User: The target is an AraC family transcriptional regulator from Sphingomonadales.

Target sequence: MGEQVLLASGHEPPRELLRRSLAEALLRIAAEECGQPARQHGDRLVTRFQALVEAHCRRERRLAFYAQGLCCTERTLTRRVGEALGVSPMDYLHQRLAVEATRLLRFTNASCADVADELSFEDPSYFSRWYRRMTGRRPSTISGRQRAGRGSS

Starting minibinder: SSEKLRAFLRVKARFDRHLARQYKKLLRSIREDGEMSEKEARDKIAFFDEVAGEMYQRMIDFFSQ

The predicted pose of the binder on its target:
Amino acid sequence: MGEQVLLASGHEPPRELLRRSLAEALLRIAAEECGQPARQHGDRLVTRFQALVEAHCRRERRLAFYAQGLCCTERTLTRRVGEALGVSPMDYLHQRLAVEATRLLRFTNASCADVADELSFEDPSYFSRWYRRMTGRRPSTISGRQRAGRGSS
Amino acid sequence: SSEKLRAFLRVKARFDRHLARQYKKLLRSIREDGEMSEKEARDKIAFFDEVAGEMYQRMIDFFSQ
């Protein structure tokens, strides 16, 4: 649909065609993955790992912490998470942290430095570069519309 | 939820691969276009990176709910 419509319009700049094409690909992939509920008969170790990340990712990023909490070696954890999720445990944790960072930036009045501190990044400049690497955007781009002024208590 | 986060990771993995293919196509088209200036090439790459960043933000926003 989109490609044929784009070609027929003739007025859309080439740059907008790229944007639309990538957005359509993202939507198609999201629809396909969200419609596959049966794939979750997964590895119990990996499910427990994900739960530990939810509970501790704000303050703990050492792989050893998670392996110890799951009573397994770091090598075993890495293999099992790779097999189940297609990423390393540390990549998974960083992606989860990026989701948390985005939530804090959008839904609180927290500054970039405040969010970095909440997520246990000692250096706000490093946090900003990390966030951009993970999400493609600077923290400042995300936060402005989440001012506490909306919450006029 | 862990199910929402798992879906996010699967989507990201597939979209990363899609972007990699599109980026390779872009670089090939730049290399094969003998008339393209260096500035034009840099501008195309920069725009691709900008749009990719927009898509990752949309992905994160969708799964952050």

All structures and binding effects here are computed rather than measured, so they may be mistaken.

What do R10S, V11I and F48R do to the binder? Arg10 forms a salt bridge with target Glu33, Val11 packs against target Ile29, Ala30 and Glu33, and Phe48 rests on target Leu18.

Reply: This mutant is predicted to be damaging, and the model cannot place it reliably. Serine gives up the salt bridge and arginine puts charge beside a leucine; either could contribute.

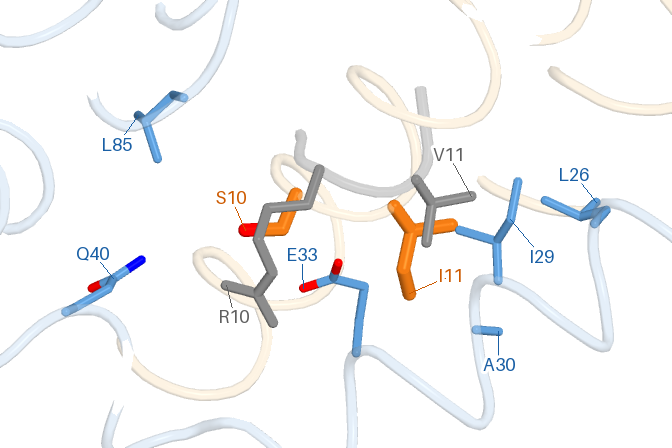
V11I and R10S near target Ile29, Ala30 and Glu33, with old side chains gray, new ones orange and target residues blue. Each close-up shows one of several predicted models, with close polar atoms joined by dashes; the text counts only contacts that most of the models share.

User: What about S2D, R10Y and E54D? Ser2 grazes target Gln50, Arg10 pairs with target Glu33, and Glu54 with target Arg19.

Reply: It underperforms the starting design in silico, with no trustworthy pose. Both salt bridges may suffer, since tyrosine lacks the charge and aspartate has less reach than glutamate.

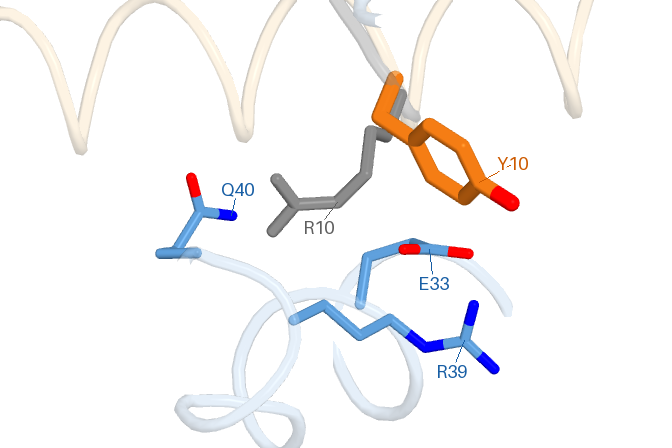
R10Y laid onto the earlier pose, near target Glu33, Arg39 and Gln40.

User: And R10A, F47K and E54L? Arg10 and Glu54 make those salt bridges, while Phe47 lies against target Arg15, Leu18 and Arg19.

Reply: By the model, this mutant is far less likely to bind, and its position is uncertain. Neither salt bridge can form, and lysine is probably unwelcome near the target's arginines.

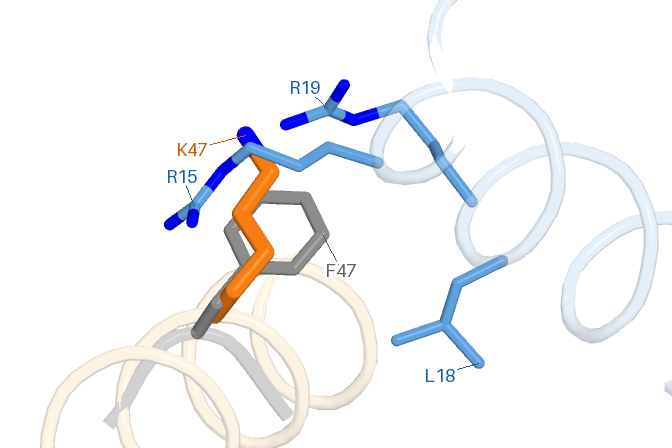
F47K laid onto the earlier pose, beside target Arg15, Leu18 and Arg19.

User: How do V11H, F47E and V51D fare? Val11 sits by target Ile29 and Ala30, Phe47 by target Arg15, Leu18 and Arg19, and Val51 by target Leu18, Arg19 and Leu22.

Reply: They are computed to be strongly unfavorable, and no dependable pose emerges. Acids might seem suited to nearby arginines, but this patch also contains leucines and appears to need nonpolar cover.

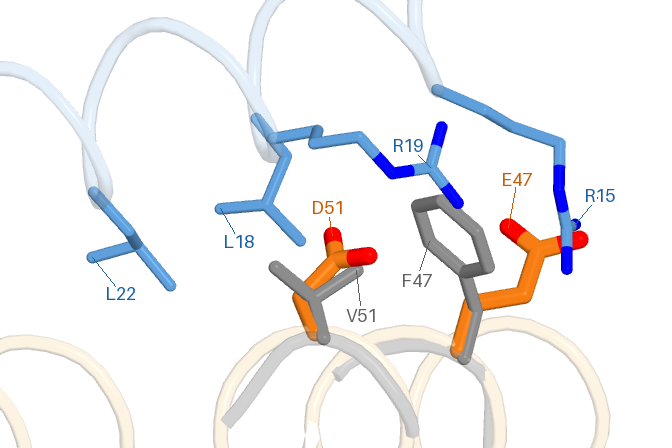
F47E and V51D laid onto the earlier pose, by target Arg15, Leu18, Arg19 and Leu22.

User: What happens with R6E, L9F and D33R? Arg6 hydrogen-bonds to target Gln50, Leu9 touches target Gln95, and binder Asp33 has no lasting contact.

Reply: The combination is predicted to be advantageous and becomes the running best. The binder shifts, Phe9 meets target Tyr92 as well as Gln95, and Phe15 gains target Leu22. Binder Glu6 and Arg33 hold no steady contact. The broader ring at position 9 plausibly helps, though its effect is not isolated.

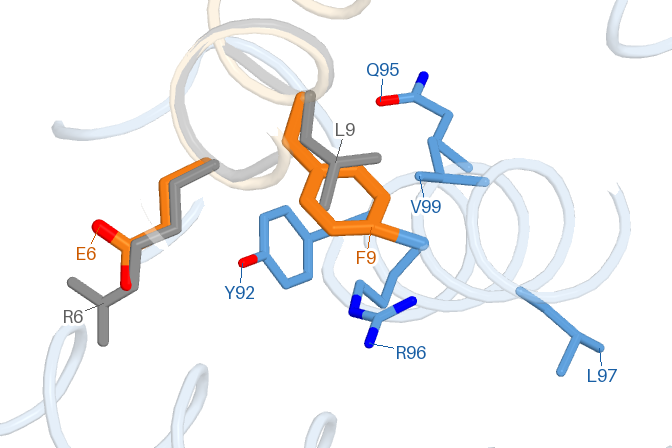
R6E and L9F near target Tyr92, Gln95 and Arg96, with the old binder laid onto the new pose.

User: Suppose we add A7I and R58L. Ala7 makes no consistent contact, and Arg58 only brushes target Ala23 and Leu26.

Reply: This mutant outperforms the running best in silico and replaces it. Ile7 packs against target Glu33 and Cys34, while Leu58 just reaches target Leu26. Elsewhere, Leu5 gains target Tyr92, Glu6 hydrogen-bonds to target Gln50 and Gln57 meets target Ile142, though Met55 loses target Leu26. Isoleucine may fill space that alanine left empty, and leucine removes a charge beside a nonpolar patch.

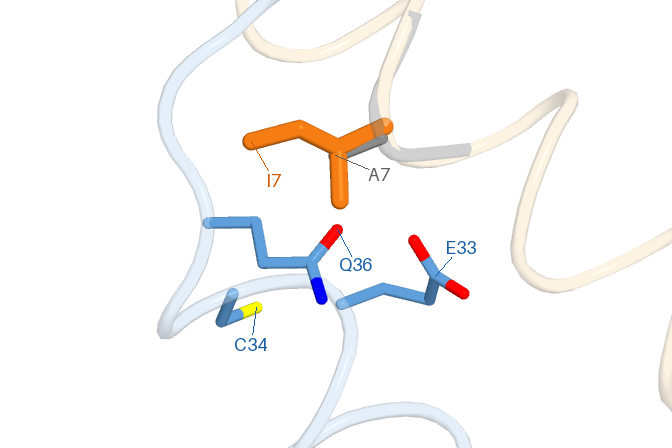
A7I beside target Glu33 and Cys34, with the old binder laid onto the new pose.

User: What of L5W, I7W and F47Y? Leu5 contacts target Tyr92 and Arg96, Ile7 target Glu33 and Cys34, and Phe47 target Arg15 and Leu18.

Reply: The model makes this mutant less likely to bind. Trp5 lies on target Arg96 and Val99, while Trp7 and Tyr47 keep the old contacts and hydrogen-bond to the backbones of target Ala30 and Arg15, respectively. However, Phe8 and Lys12 lose target Gln95, and Phe63 loses target Cys34. The bulky tryptophans may disturb the surrounding fit.

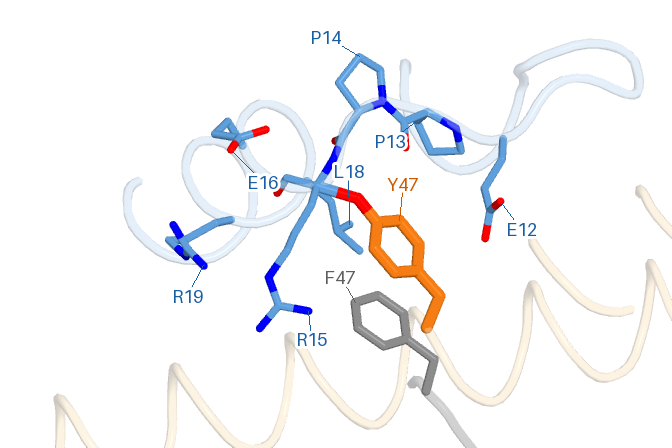
F47Y near target Arg15, Leu18 and Arg19.

User: How about E3D, F15N and I60P? Glu3 touches target Ala38, Phe15 covers target Leu26 and Ile29, and Ile60 nestles against target Val99, Thr102 and Thr135.

Reply: These substitutions are predicted to be severely damaging, leaving the placement unresolved. Asparagine is a poor substitute for a ring on a hydrophobic surface, and proline probably disrupts the binder's second helix.

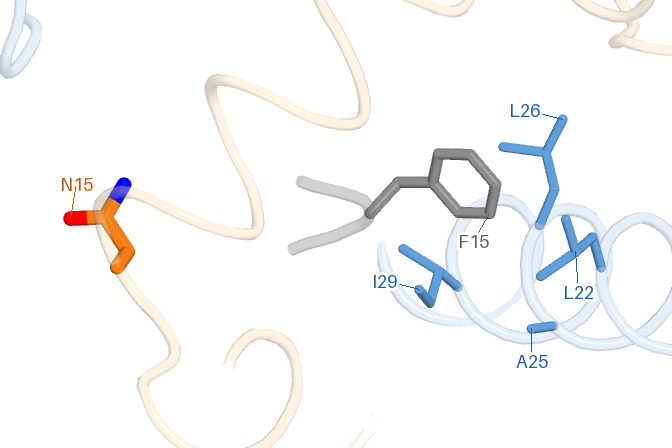
F15N laid onto the earlier pose, near target Leu22, Leu26 and Ile29.

User: And S1N, F15Y and F62L? Ser1 has no stable partner, Phe15 lies on target Leu26 and Ile29, and Phe62 skims target Cys34.

Reply: They are predicted to be tolerated, with little net change, so the running best stays. In a shifted pose, Tyr15 packs against target Ala25 and Leu26 and hydrogen-bonds to the backbone of target Leu22. Leu62 finds target Leu27, and Asn1 remains free. Leu5 and Glu6 change partners, the latter forming a salt bridge with target Arg96. Keeping a ring at position 15 seems to preserve enough packing.

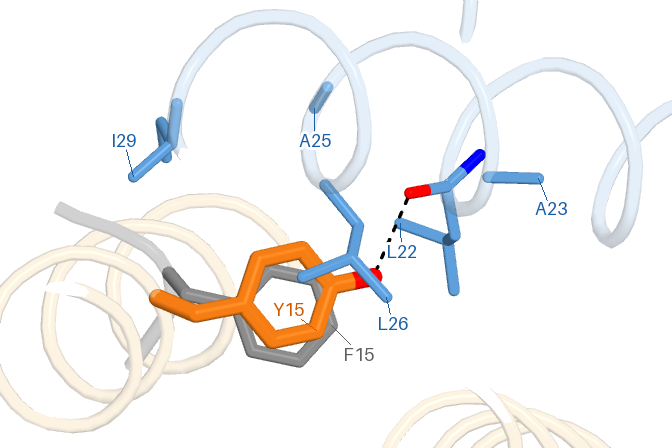
F15Y among target Leu22, Ala25, Leu26 and Ile29.

User: What comes of F9Y, H18I and G53I? Phe9 contacts target Val87, Asp91, Tyr92 and Gln95, His18 rests on target Ala25, and Gly53 lightly touches target Thr135 and Gly136.

Reply: The result is computed to be unfavorable. The binder moves, taking Tyr9 to target Ala51 and Glu54, and Ile53 to target Val99, Thr102, Arg103 and Phe107. Ile18 makes only glancing contact, and Leu5 and Glu6 lose their partners. A branched side chain in place of glycine may force the rearrangement, as might the added hydroxyl.

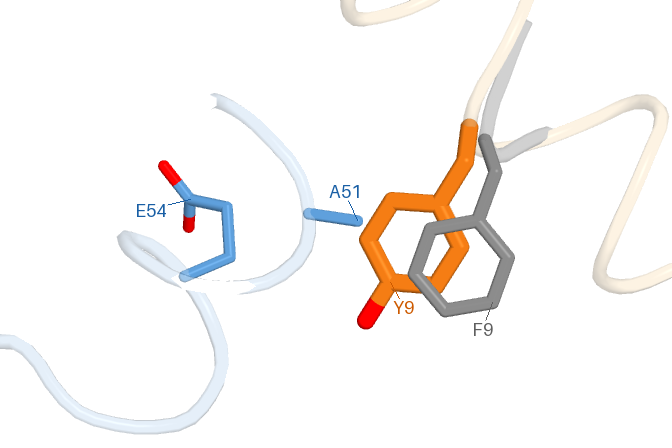
F9Y near target Ala51 and Glu54, with the old binder laid onto the new pose.

User: Consider S2F, V11K and Q65H. Ser2 and Gln65 scarcely reach target Gln50 and Phe107, respectively, while Val11 packs against target Ile29, Ala30 and Glu33.

Reply: This mutant underperforms badly in silico, and no convincing complex forms. Lysine is the likeliest cause, bringing a long, charged chain into a compact, largely nonpolar site. The mutants with isoleucine or histidine there also lacked a reliable pose, suggesting a close fit for valine.

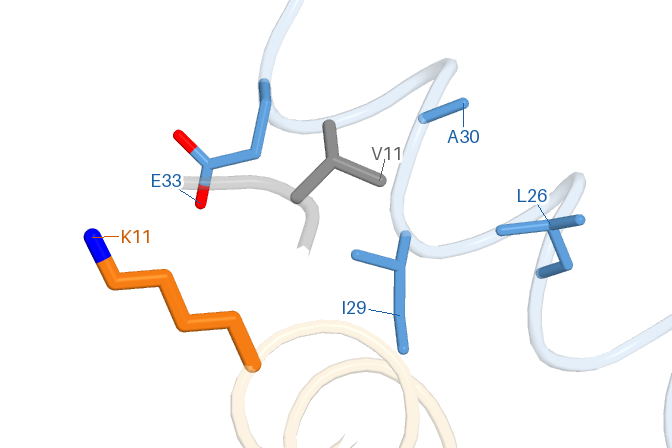
V11K laid onto the earlier pose, by target Ile29, Ala30 and Glu33.

User: What do E6D, Q22M and E50A do? Glu6 hydrogen-bonds to target Gln50 and touches target Leu85, binder Gln22 grazes target Leu22, and binder Glu50 has no steady partner.

Reply: They are predicted to be damaging. Met22 packs against target Leu22, but neither Asp6 nor Ala50 holds a contact. Aspartate may be too short for this pose, although an earlier mutant improved without any steady contact at position 6, so the explanation is incomplete.

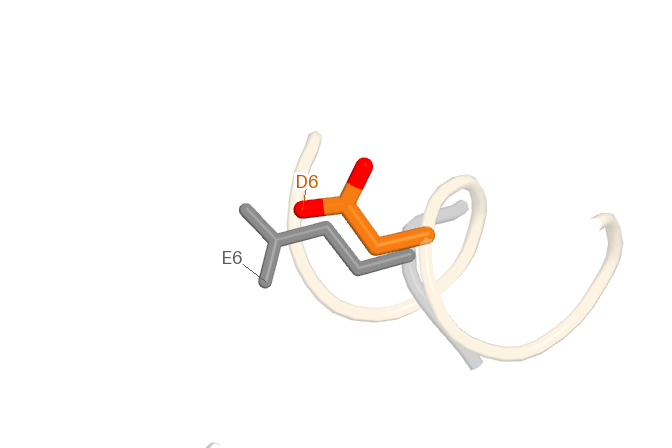
E6D with the old binder laid onto the new pose and no target residue close enough to draw.

User: And F15L, H18E and L58V? Phe15 covers target Leu26 and Ile29, His18 meets target Ala25, and Leu58 brushes target Leu26.

Reply: Binding is less likely, by the model. Leu15 hardly reaches the ring's former partners, Glu18 loses contact and Val11 leaves target Ala30, although Val58 packs against target Leu26. Compared with the tyrosine and asparagine mutants, this suggests that position 15 needs aromatic breadth as well as hydrophobicity.

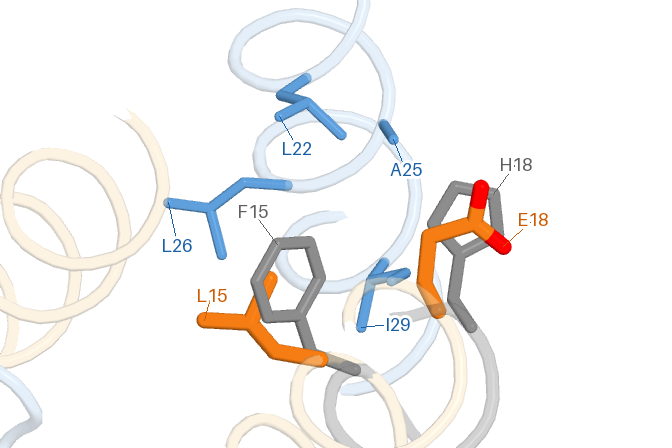
F15L and H18E near target Ala25, Leu26 and Ile29.

User: How do R14I, E54D and I60T fare? Arg14 touches target Ile29 and forms salt bridges with target Glu32 and Glu33. Glu54 pairs with target Arg19, and Ile60 contacts target Val99, Thr102 and Thr135.

Reply: They are computed to be highly unfavorable, and the pose becomes unreliable. Losing arginine's charge, shortening the acid and making position 60 smaller and more polar could each weaken a separate anchor.

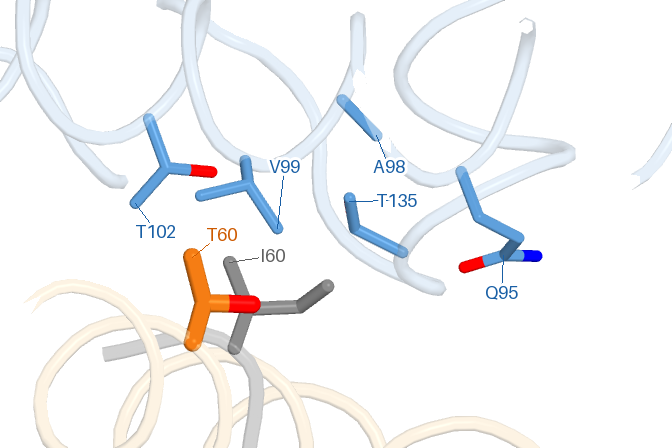
I60T laid onto the earlier pose, near target Val99, Thr102 and Thr135.

User: What about L5F, M59L and S64W? Leu5 contacts target Tyr92 and Arg96, Met59 rests on target Leu26, and Ser64 skims target Val99 and Arg103.

Reply: This mutant is far more likely to bind, by the model, and becomes the running best. In a shifted pose, Trp64 spreads over target Val99, Thr102, Arg106 and Phe107, and its backbone hydrogen-bonds to that arginine. Phe5 meets target Val99, Leu59 keeps target Leu26, and Phe9 gains target Ala98, Val99 and Met134. Glu6 loses target Gln50, Ile7 target Cys34 and Phe8 target Gln95. Aromatic packing around target Val99 probably outweighs those losses, though no single substitution can take the credit.

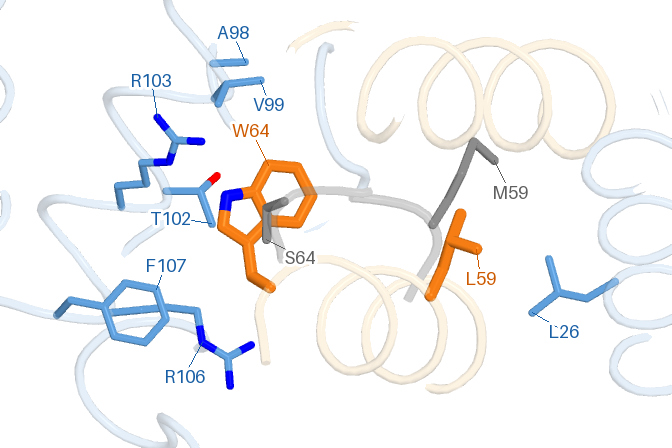
S64W and M59L with target Leu26, Val99, Thr102, Arg106 and Phe107.

User: And F9Q with F47Q? Phe9 packs against target Gln95, Ala98, Val99 and Met134, and Phe47 against target Arg15 and Leu18.

Reply: The pair is predicted to be very damaging. The binder shifts, Gln9 has no lasting contact and Gln47 keeps only target Arg15. Phe5 and Lys12 also lose contacts, and a new salt bridge from binder Glu50 to target Arg15 does not compensate. Polar amides apparently cannot replace the rings' nonpolar packing.

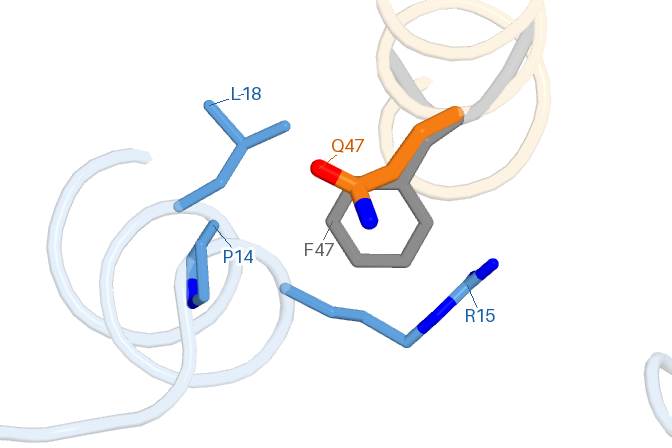
F47Q near target Pro14, Arg15 and Leu18, with the old binder laid onto the new pose.

User: Which design is best overall?

Reply: The one carrying L5F, R6E, A7I, L9F, D33R, R58L, M59L and S64W. It far outperforms the starting design in silico, with a confidently predicted interface.

Final sequence: SSEKFEIFFRVKARFDRHLARQYKKLLRSIRERGEMSEKEARDKIAFFDEVAGEMYQLLIDFFWQ

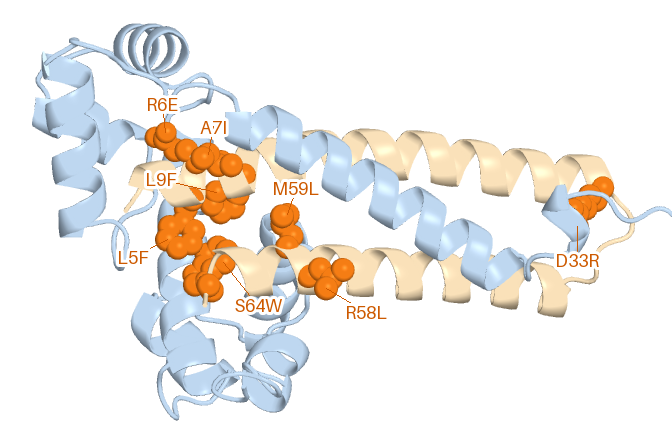
The whole final complex, with the target pale blue, the binder pale orange and side chains that differ from the start as orange spheres.

User: So what does this target want from a binder?

Reply: The predictions favor broad nonpolar packing bordered by complementary charges, though substitutions always came in groups, so individual preferences are inferred.

Along the target helix from Arg15 to Glu33, they favor binder Phe47, Phe48 and Val51 around target Leu18, an aromatic ring at position 15 with Met55 and Leu59 on target Leu26, and compact Val11 by target Ile29 and Ala30. Binder Ile7 adds packing on target Glu33. Binder Arg10 and Arg14 supply positive charge for the target's Glu32 and Glu33 patch, while binder Glu54 has the length to reach target Arg19.

Around target Val99, they favor aromatic binder residues Phe5, Phe9 and Trp64. Nearby, binder Ile60 packs against target Arg137 and Ile142, and binder Asp61 pairs with target Arg106.

They argue against charged or strongly polar replacements at binder positions 9, 11, 15, 47, 48, 51 and 60, removing or shortening the salt-bridging side chains, and proline within a helix. Extra bulk also calls for caution: mutants with tryptophans at positions 5 and 7, or isoleucine at 53, fare worse in the model despite making new contacts.